# Side-chain swaps in a minibinder against glutamyl-tRNA amidotransferase

The target was a bacterial glutamyl-tRNA amidotransferase.

Target sequence: MQPMPGSWRTRLLMVALLVTIGPTWSQEQAPDPATSRRVARLELARSIRAFATATLAHGECQVARGRLQRRQADQAMAIALQELGISPAVLANPQVRKAAAMLENQLDEACQLTGLDAAAADKLVREEL

Starting binder sequence: SEEDKRRIKEAHLEWLIFSIKFFLKYPGQAPNFLRMWLRFLRKILPPERVRELEQMPPEEALREVLSYFENATPEEKERILRAIGEDL

All structures and outcomes described here were predicted by computation, and none was measured in the laboratory.

## Step 1: D4Y and K21L

Both swaps lay in the binder's first helix, where D4 formed a salt bridge with target R71 and a hydrogen bond with Q72, while K21 grazed target Q112 and L113. The variant ranked worse, so the starting design remained the incumbent, the best design so far. Y4 packed against target Q72 and hydrogen-bonded to Q75, and L21 stayed peripheral. The lost salt bridge was a plausible cause, although the two swaps were not separated.

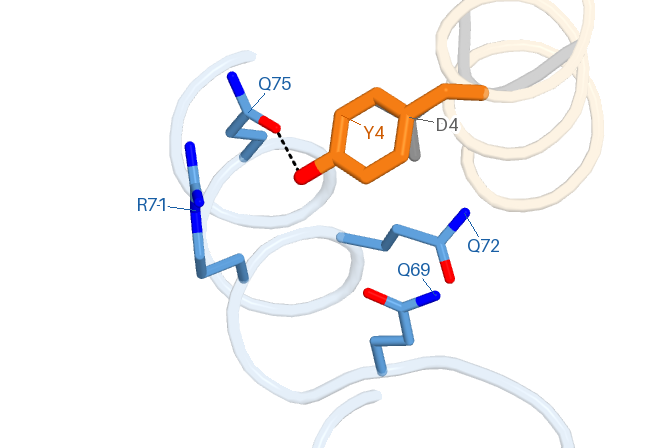
D4Y beside target Q69, R71, Q72 and Q75, with the old side chain in gray, the new one in orange and target residues in blue. The close-ups each come from a single predicted structure, whose polar contacts are dashed; a bond that most other predictions lack is treated as absent in the text.

## Step 2: D87S

D87, in the binder's terminal loop, sat close to another negative charge, target E83. Serine left the ranking essentially unchanged and was not kept. S87 hydrogen-bonded to target E83, but binder F22 and Q29 lost some packing. The repulsion had perhaps cost little so near the chain end.

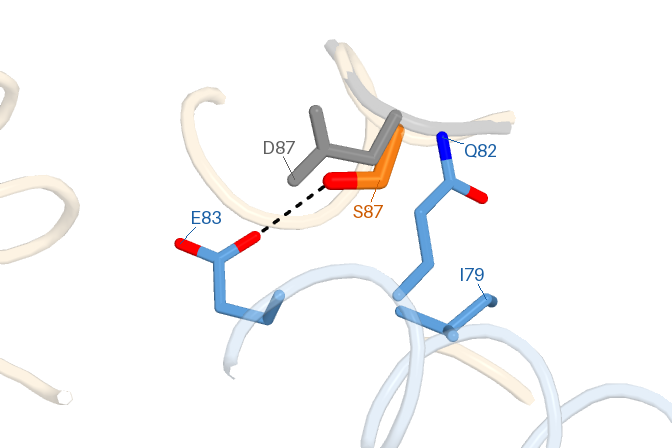
D87S with target I79, Q82 and E83.

## Step 3: D4E and F18L

This step lengthened binder D4, the partner of target R71 and Q72, and shrank binder F18, which lay against target A54, H58, L107 and L113. Together the swaps were expected to hurt, and both were dropped. E4 preserved the salt bridge but not the hydrogen bond, while L18 no longer reached target A54. Either loss could have been responsible.

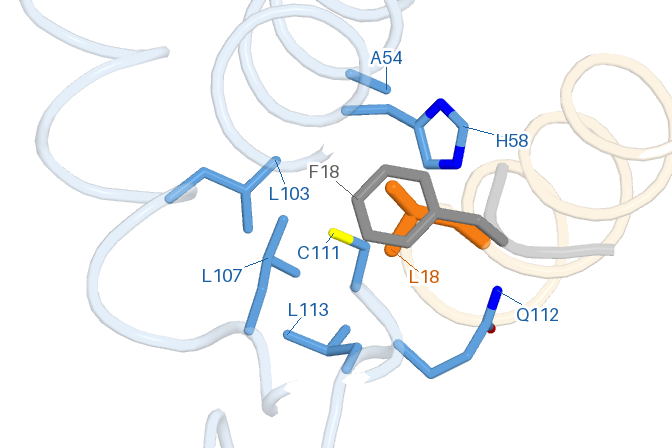
F18L among target A54, H58, L103, L107 and L113.

## Step 4: I8M and K21D

In the first helix, binder I8 rested on target Q72, Q75 and A76, and binder K21 brushed target Q112 and L113. Replacing them with methionine and aspartate produced a design that ranked worse than the incumbent. M8 kept the same partners and D21 met target L113, but binder D4 lost its hydrogen bond to target Q72. That loss, methionine's flexibility or the charge reversal may have contributed.

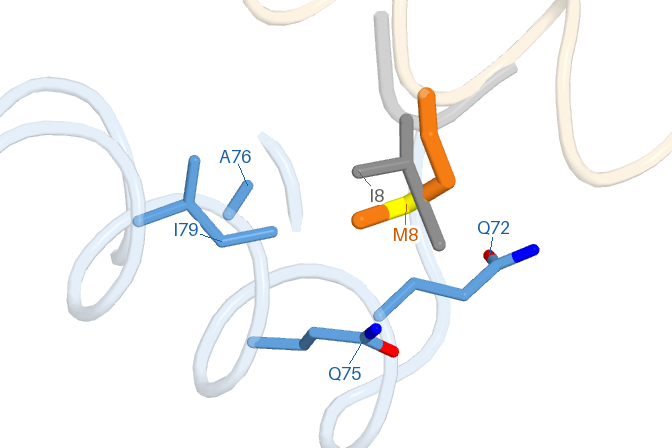
I8M against target Q72, Q75, A76 and I79.

## Step 5: R7M

Binder R7, in the first helix, hydrogen-bonded to the backbone of target R67 and leaned on L68. Methionine made no appreciable difference, and arginine stayed. M7 gave up both contacts and only skimmed target Q72, while binder K25 gained contact with target L113. The arginine's interactions were probably of modest value.

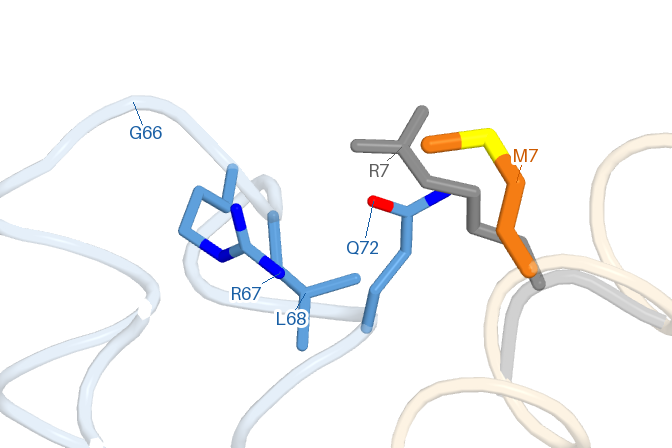
R7M near target G66, R67, L68 and Q72.

## Step 6: D87H

Histidine replaced the binder's loop aspartate beside the like-charged target E83. The variant ranked level with the incumbent and was set aside. H87 made only marginal contact with that glutamate. As with serine, removing the charge brought no evident benefit, which suggested that the repulsion was minor.

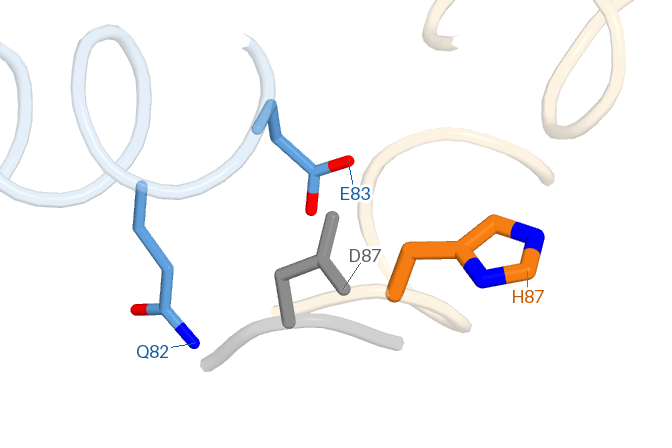
D87H next to target Q82 and E83.

## Step 7: D4L

Here binder D4, with its salt bridge to target R71 and hydrogen bond to Q72, was changed alone. Leucine ranked worse and was discarded. It touched target Q72 but could form neither polar interaction, and binder I8, W15 and Q29 lost some packing. Tyrosine, glutamate and leucine had all forfeited the hydrogen bond to target Q72, so aspartate probably offered a suitable combination of charge and length.

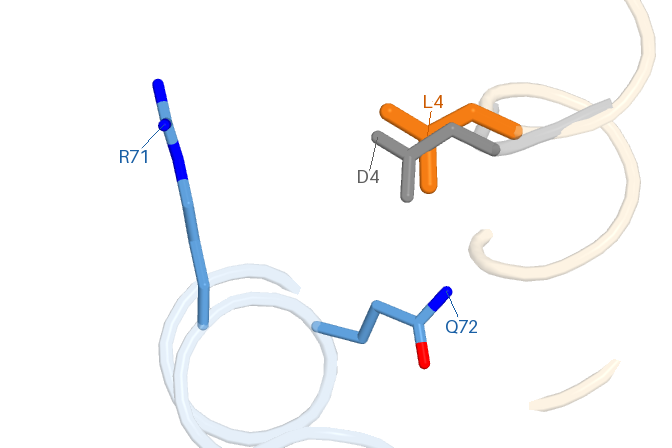
D4L facing target R71 and Q72.

## Step 8: M36Q

M36, in the binder's second helix, lay on a hydrophobic patch formed by target F51, L84 and I86. Glutamine was expected neither to help nor to hurt, and the incumbent stood. Q36 retained only target L84, while binder F18 and K25 picked up contacts elsewhere. Those gains may have offset the loss, or methionine may have contributed little.

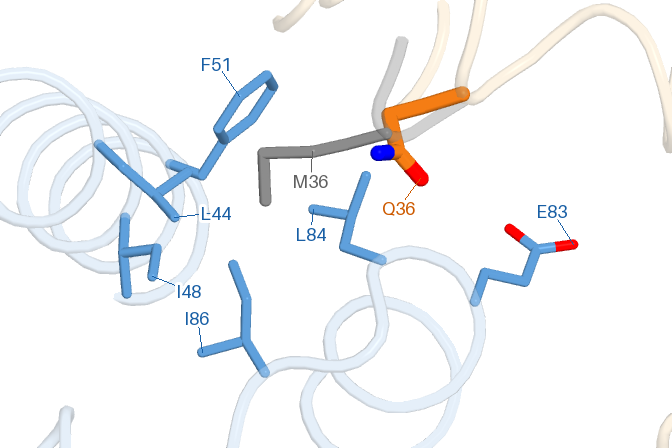
M36Q with target L44, I48, F51, L84 and I86.

## Step 9: N32Y

One turn earlier in that helix, binder N32 touched and hydrogen-bonded to target S47. With tyrosine the design ranked about the same, so asparagine was retained. Y32 reached target A40, E43 and L44, but the hydrogen bond disappeared, as did the salt bridge between binder E14 and target R67. New packing appeared to have been traded for polar contacts.

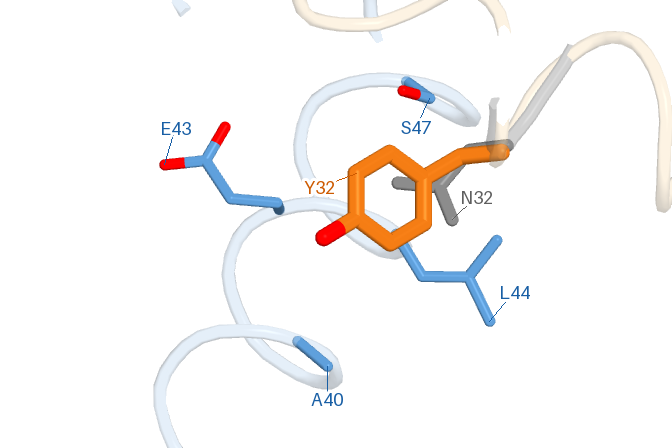
N32Y alongside target A40, E43, L44 and S47.

## Step 10: Y26L and M36L

Leucine replaced both Y26, which contacted target D122 and V125 from the loop between the binder's first two helices, and M36, which lay on target F51, L84 and I86. The pair ranked better, and this variant became the incumbent. L26 settled against target A121 and V125, L36 met target I48, and binder P27 gained contact with target D122. Compact aliphatic side chains may have suited these largely nonpolar surfaces, but neither swap could be credited alone.

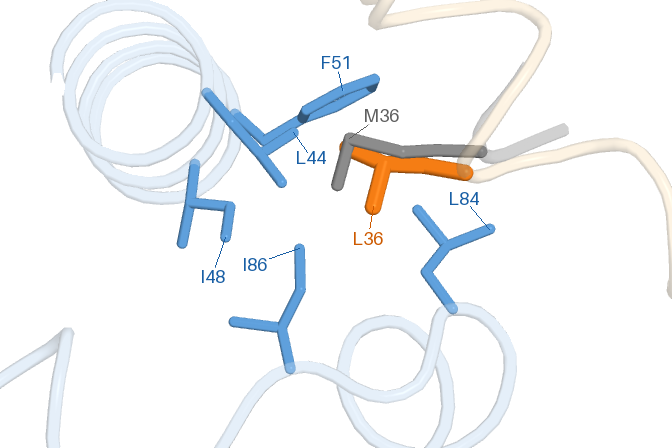
M36L amid target L44, I48, F51, L84 and I86.

## Step 11: L36D

The binder's new L36, in contact with target I48, was changed to aspartate. This swap was expected to hurt, and leucine stayed. D36 touched target L84, while binder N32 lost its packing against target L44 and S47, and binder W37 left target F51. Since neutral glutamine had been tolerated here earlier, the likely problem was a charge shielded from water by hydrophobic neighbors.

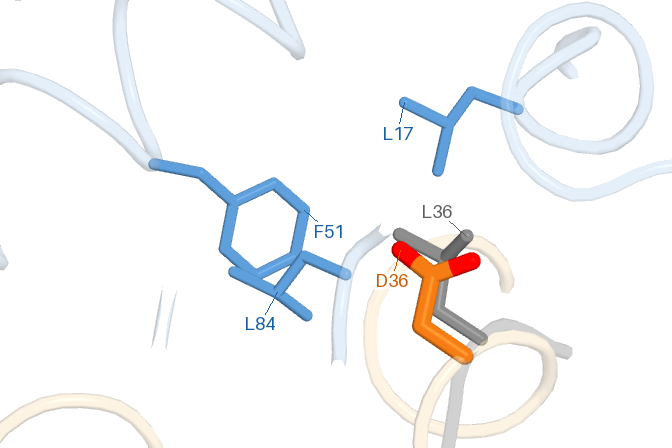
L36D with target L17, F51 and L84, the old binder superimposed on the new pose.

## Step 12: P27K

Binder P27 sat at the start of the second helix, against target D122. Lysine had no clear effect on the ranking and was not adopted. K27 made a backbone hydrogen bond with target D122, but no salt bridge appeared, which may explain why the complementary charge brought no advantage.

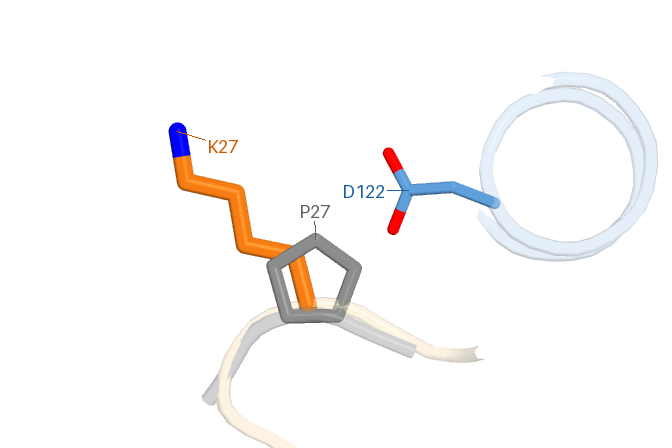
P27K beside target D122.

## Step 13: A11S

The small side chain of binder A11, in the first helix, touched target L68. Serine ranked on a par with it, leaving the incumbent in place. S11 kept the same contact and formed no hydrogen bond to the target, so the hydroxyl seemed to be accommodated without adding anything.

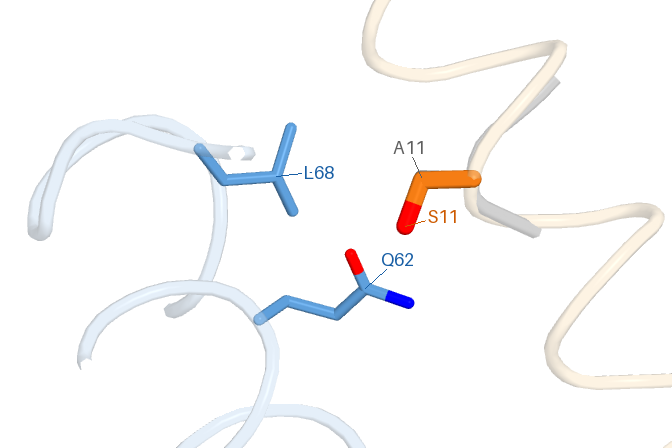
A11S near target Q62 and L68, the old binder superimposed on the new pose.

## Step 14: L26F

Phenylalanine replaced the binder's loop residue L26, which rested on target A121 and V125. The design ranked worse, and leucine was retained. F26 added target D122 to those partners, but binder P27 lost that same aspartate and binder F22 lost target V125. The ring may have crowded its neighbors, a reading consistent with the earlier gain when tyrosine was removed alongside M36L.

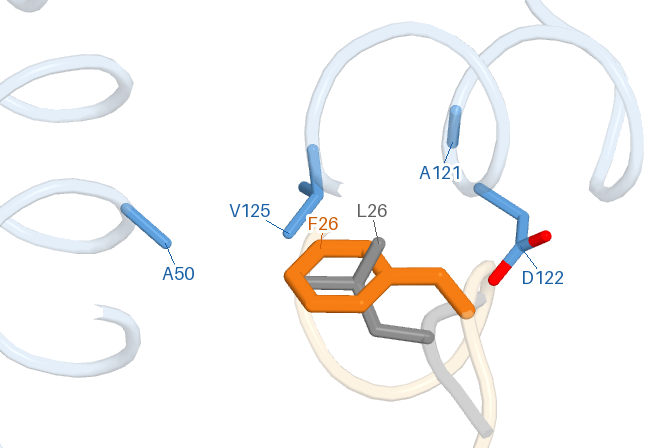
L26F with target A50, A121, D122 and V125.

## Step 15: W15I

In the incumbent, W15 projected from the middle of the binder's first helix, hydrogen-bonding to target T55 and packing against T55 and A80. Isoleucine was expected to help and was carried forward. I15 contacted target T55, A76 and M77, while binder F18 reached target L103 and binder K21 hydrogen-bonded to target Q112. The smaller residue possibly let the helix seat more comfortably, outweighing the loss of the tryptophan's hydrogen bond and that between binder E14 and target Q62.

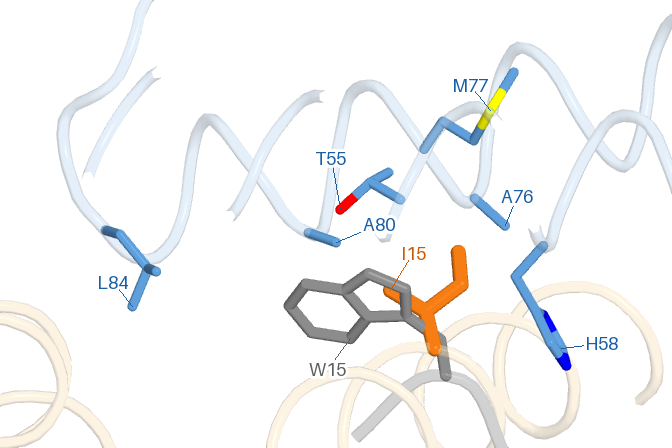
W15I among target T55, H58, A76, M77, A80 and L84.

## Step 16: H12V

A turn away, binder H12 lay against target I79 and A80. Valine ranked better and joined the incumbent. V12 kept both partners and added target A76, while binder I15 gained target A80 and binder L16 gained target F51, although some contacts elsewhere lapsed. A small nonpolar side chain probably matched this alanine-rich surface more closely than the polar imidazole had.

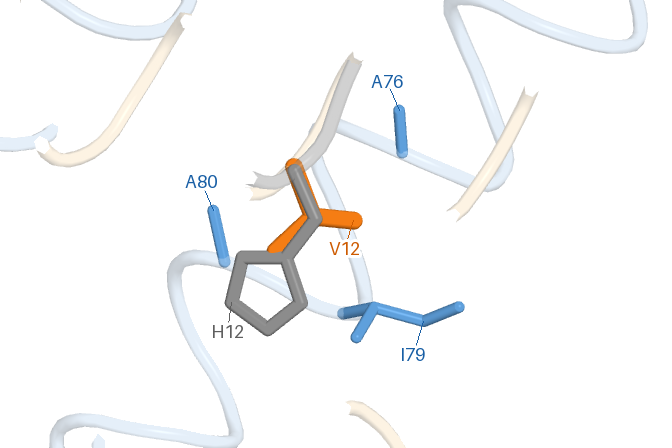
H12V against target A76, I79 and A80.

## Step 17: L26V and L88H

Two loop leucines of the binder changed together: L26, by then touching target A121, D122 and V125, and the terminal L88, touching target Q82 and E83. The ranking hardly moved, and neither swap was kept. V26 lost target V125, which binder Q29 picked up, and H88 had no persistent contact with the target. Unless their effects cancelled, both positions allowed some latitude.

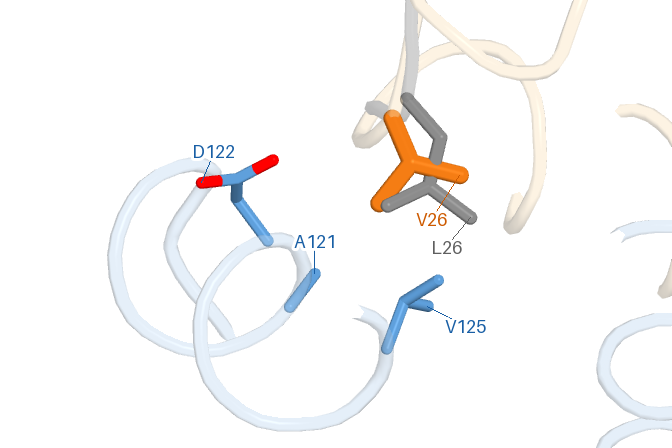
L26V next to target A121, D122 and V125.

## Step 18: E86V

Binder E86, in the terminal loop, made only glancing contact with target E83. The valine variant ranked much like the incumbent and did not displace it. V86 was equally peripheral, so the position probably lay too far out for its chemistry to matter.

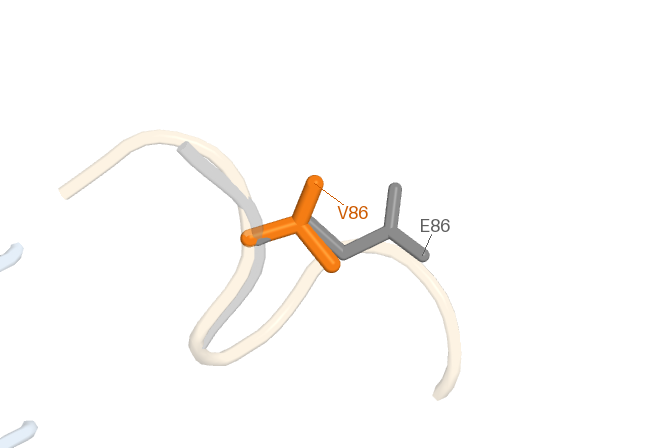
E86V, with no target residue near enough to be drawn.

## The final design

The best design overall was the incumbent from step 16, carrying H12V, W15I, Y26L and M36L. It ranked far better than the start, and its interface was predicted with confidence.

Final binder sequence: SEEDKRRIKEAVLEILIFSIKFFLKLPGQAPNFLRLWLRFLRKILPPERVRELEQMPPEEALREVLSYFENATPEEKERILRAIGEDL

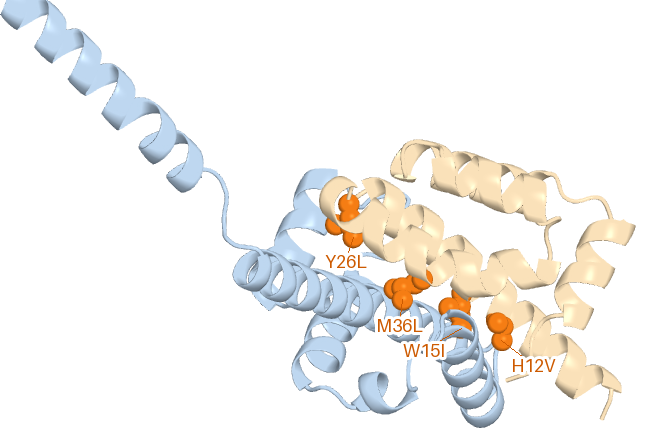
The final complex, with the target in pale blue, the binder in pale orange and side chains that differ from the start as orange spheres.

## What the predictions favored

The binder's first helix carried much of the modelled interface. At positions 12 and 15, the predictions favored compact, branched hydrophobic residues over histidine and tryptophan, each preference supported by a single swap. With binder I8, they covered the target surface around T55, A76, M77, I79 and A80. At binder position 4, aspartate was preferred, engaging both target R71 and Q72.

Farther along, binder F18 and F22 lay against target A54 and the leucine-rich stretch from L103 to L116, while binder L16, F23 and F33 gathered around target F51. None of these was changed alone, so the case for large hydrophobic residues there rested mainly on the modelled contacts.

Leucine was favored jointly at binder positions 26 and 36, facing target A121 and V125 at the first and L44, L84 and I86 at the second. The choices to avoid, by these predictions, were an aromatic ring at 26, a negative charge at 36 and a hydrophobic replacement for D4. The swaps tried at binder positions 7, 11, 27, 32 and 86 to 88 made little difference, even when they added a hydrogen bond or removed a repulsion.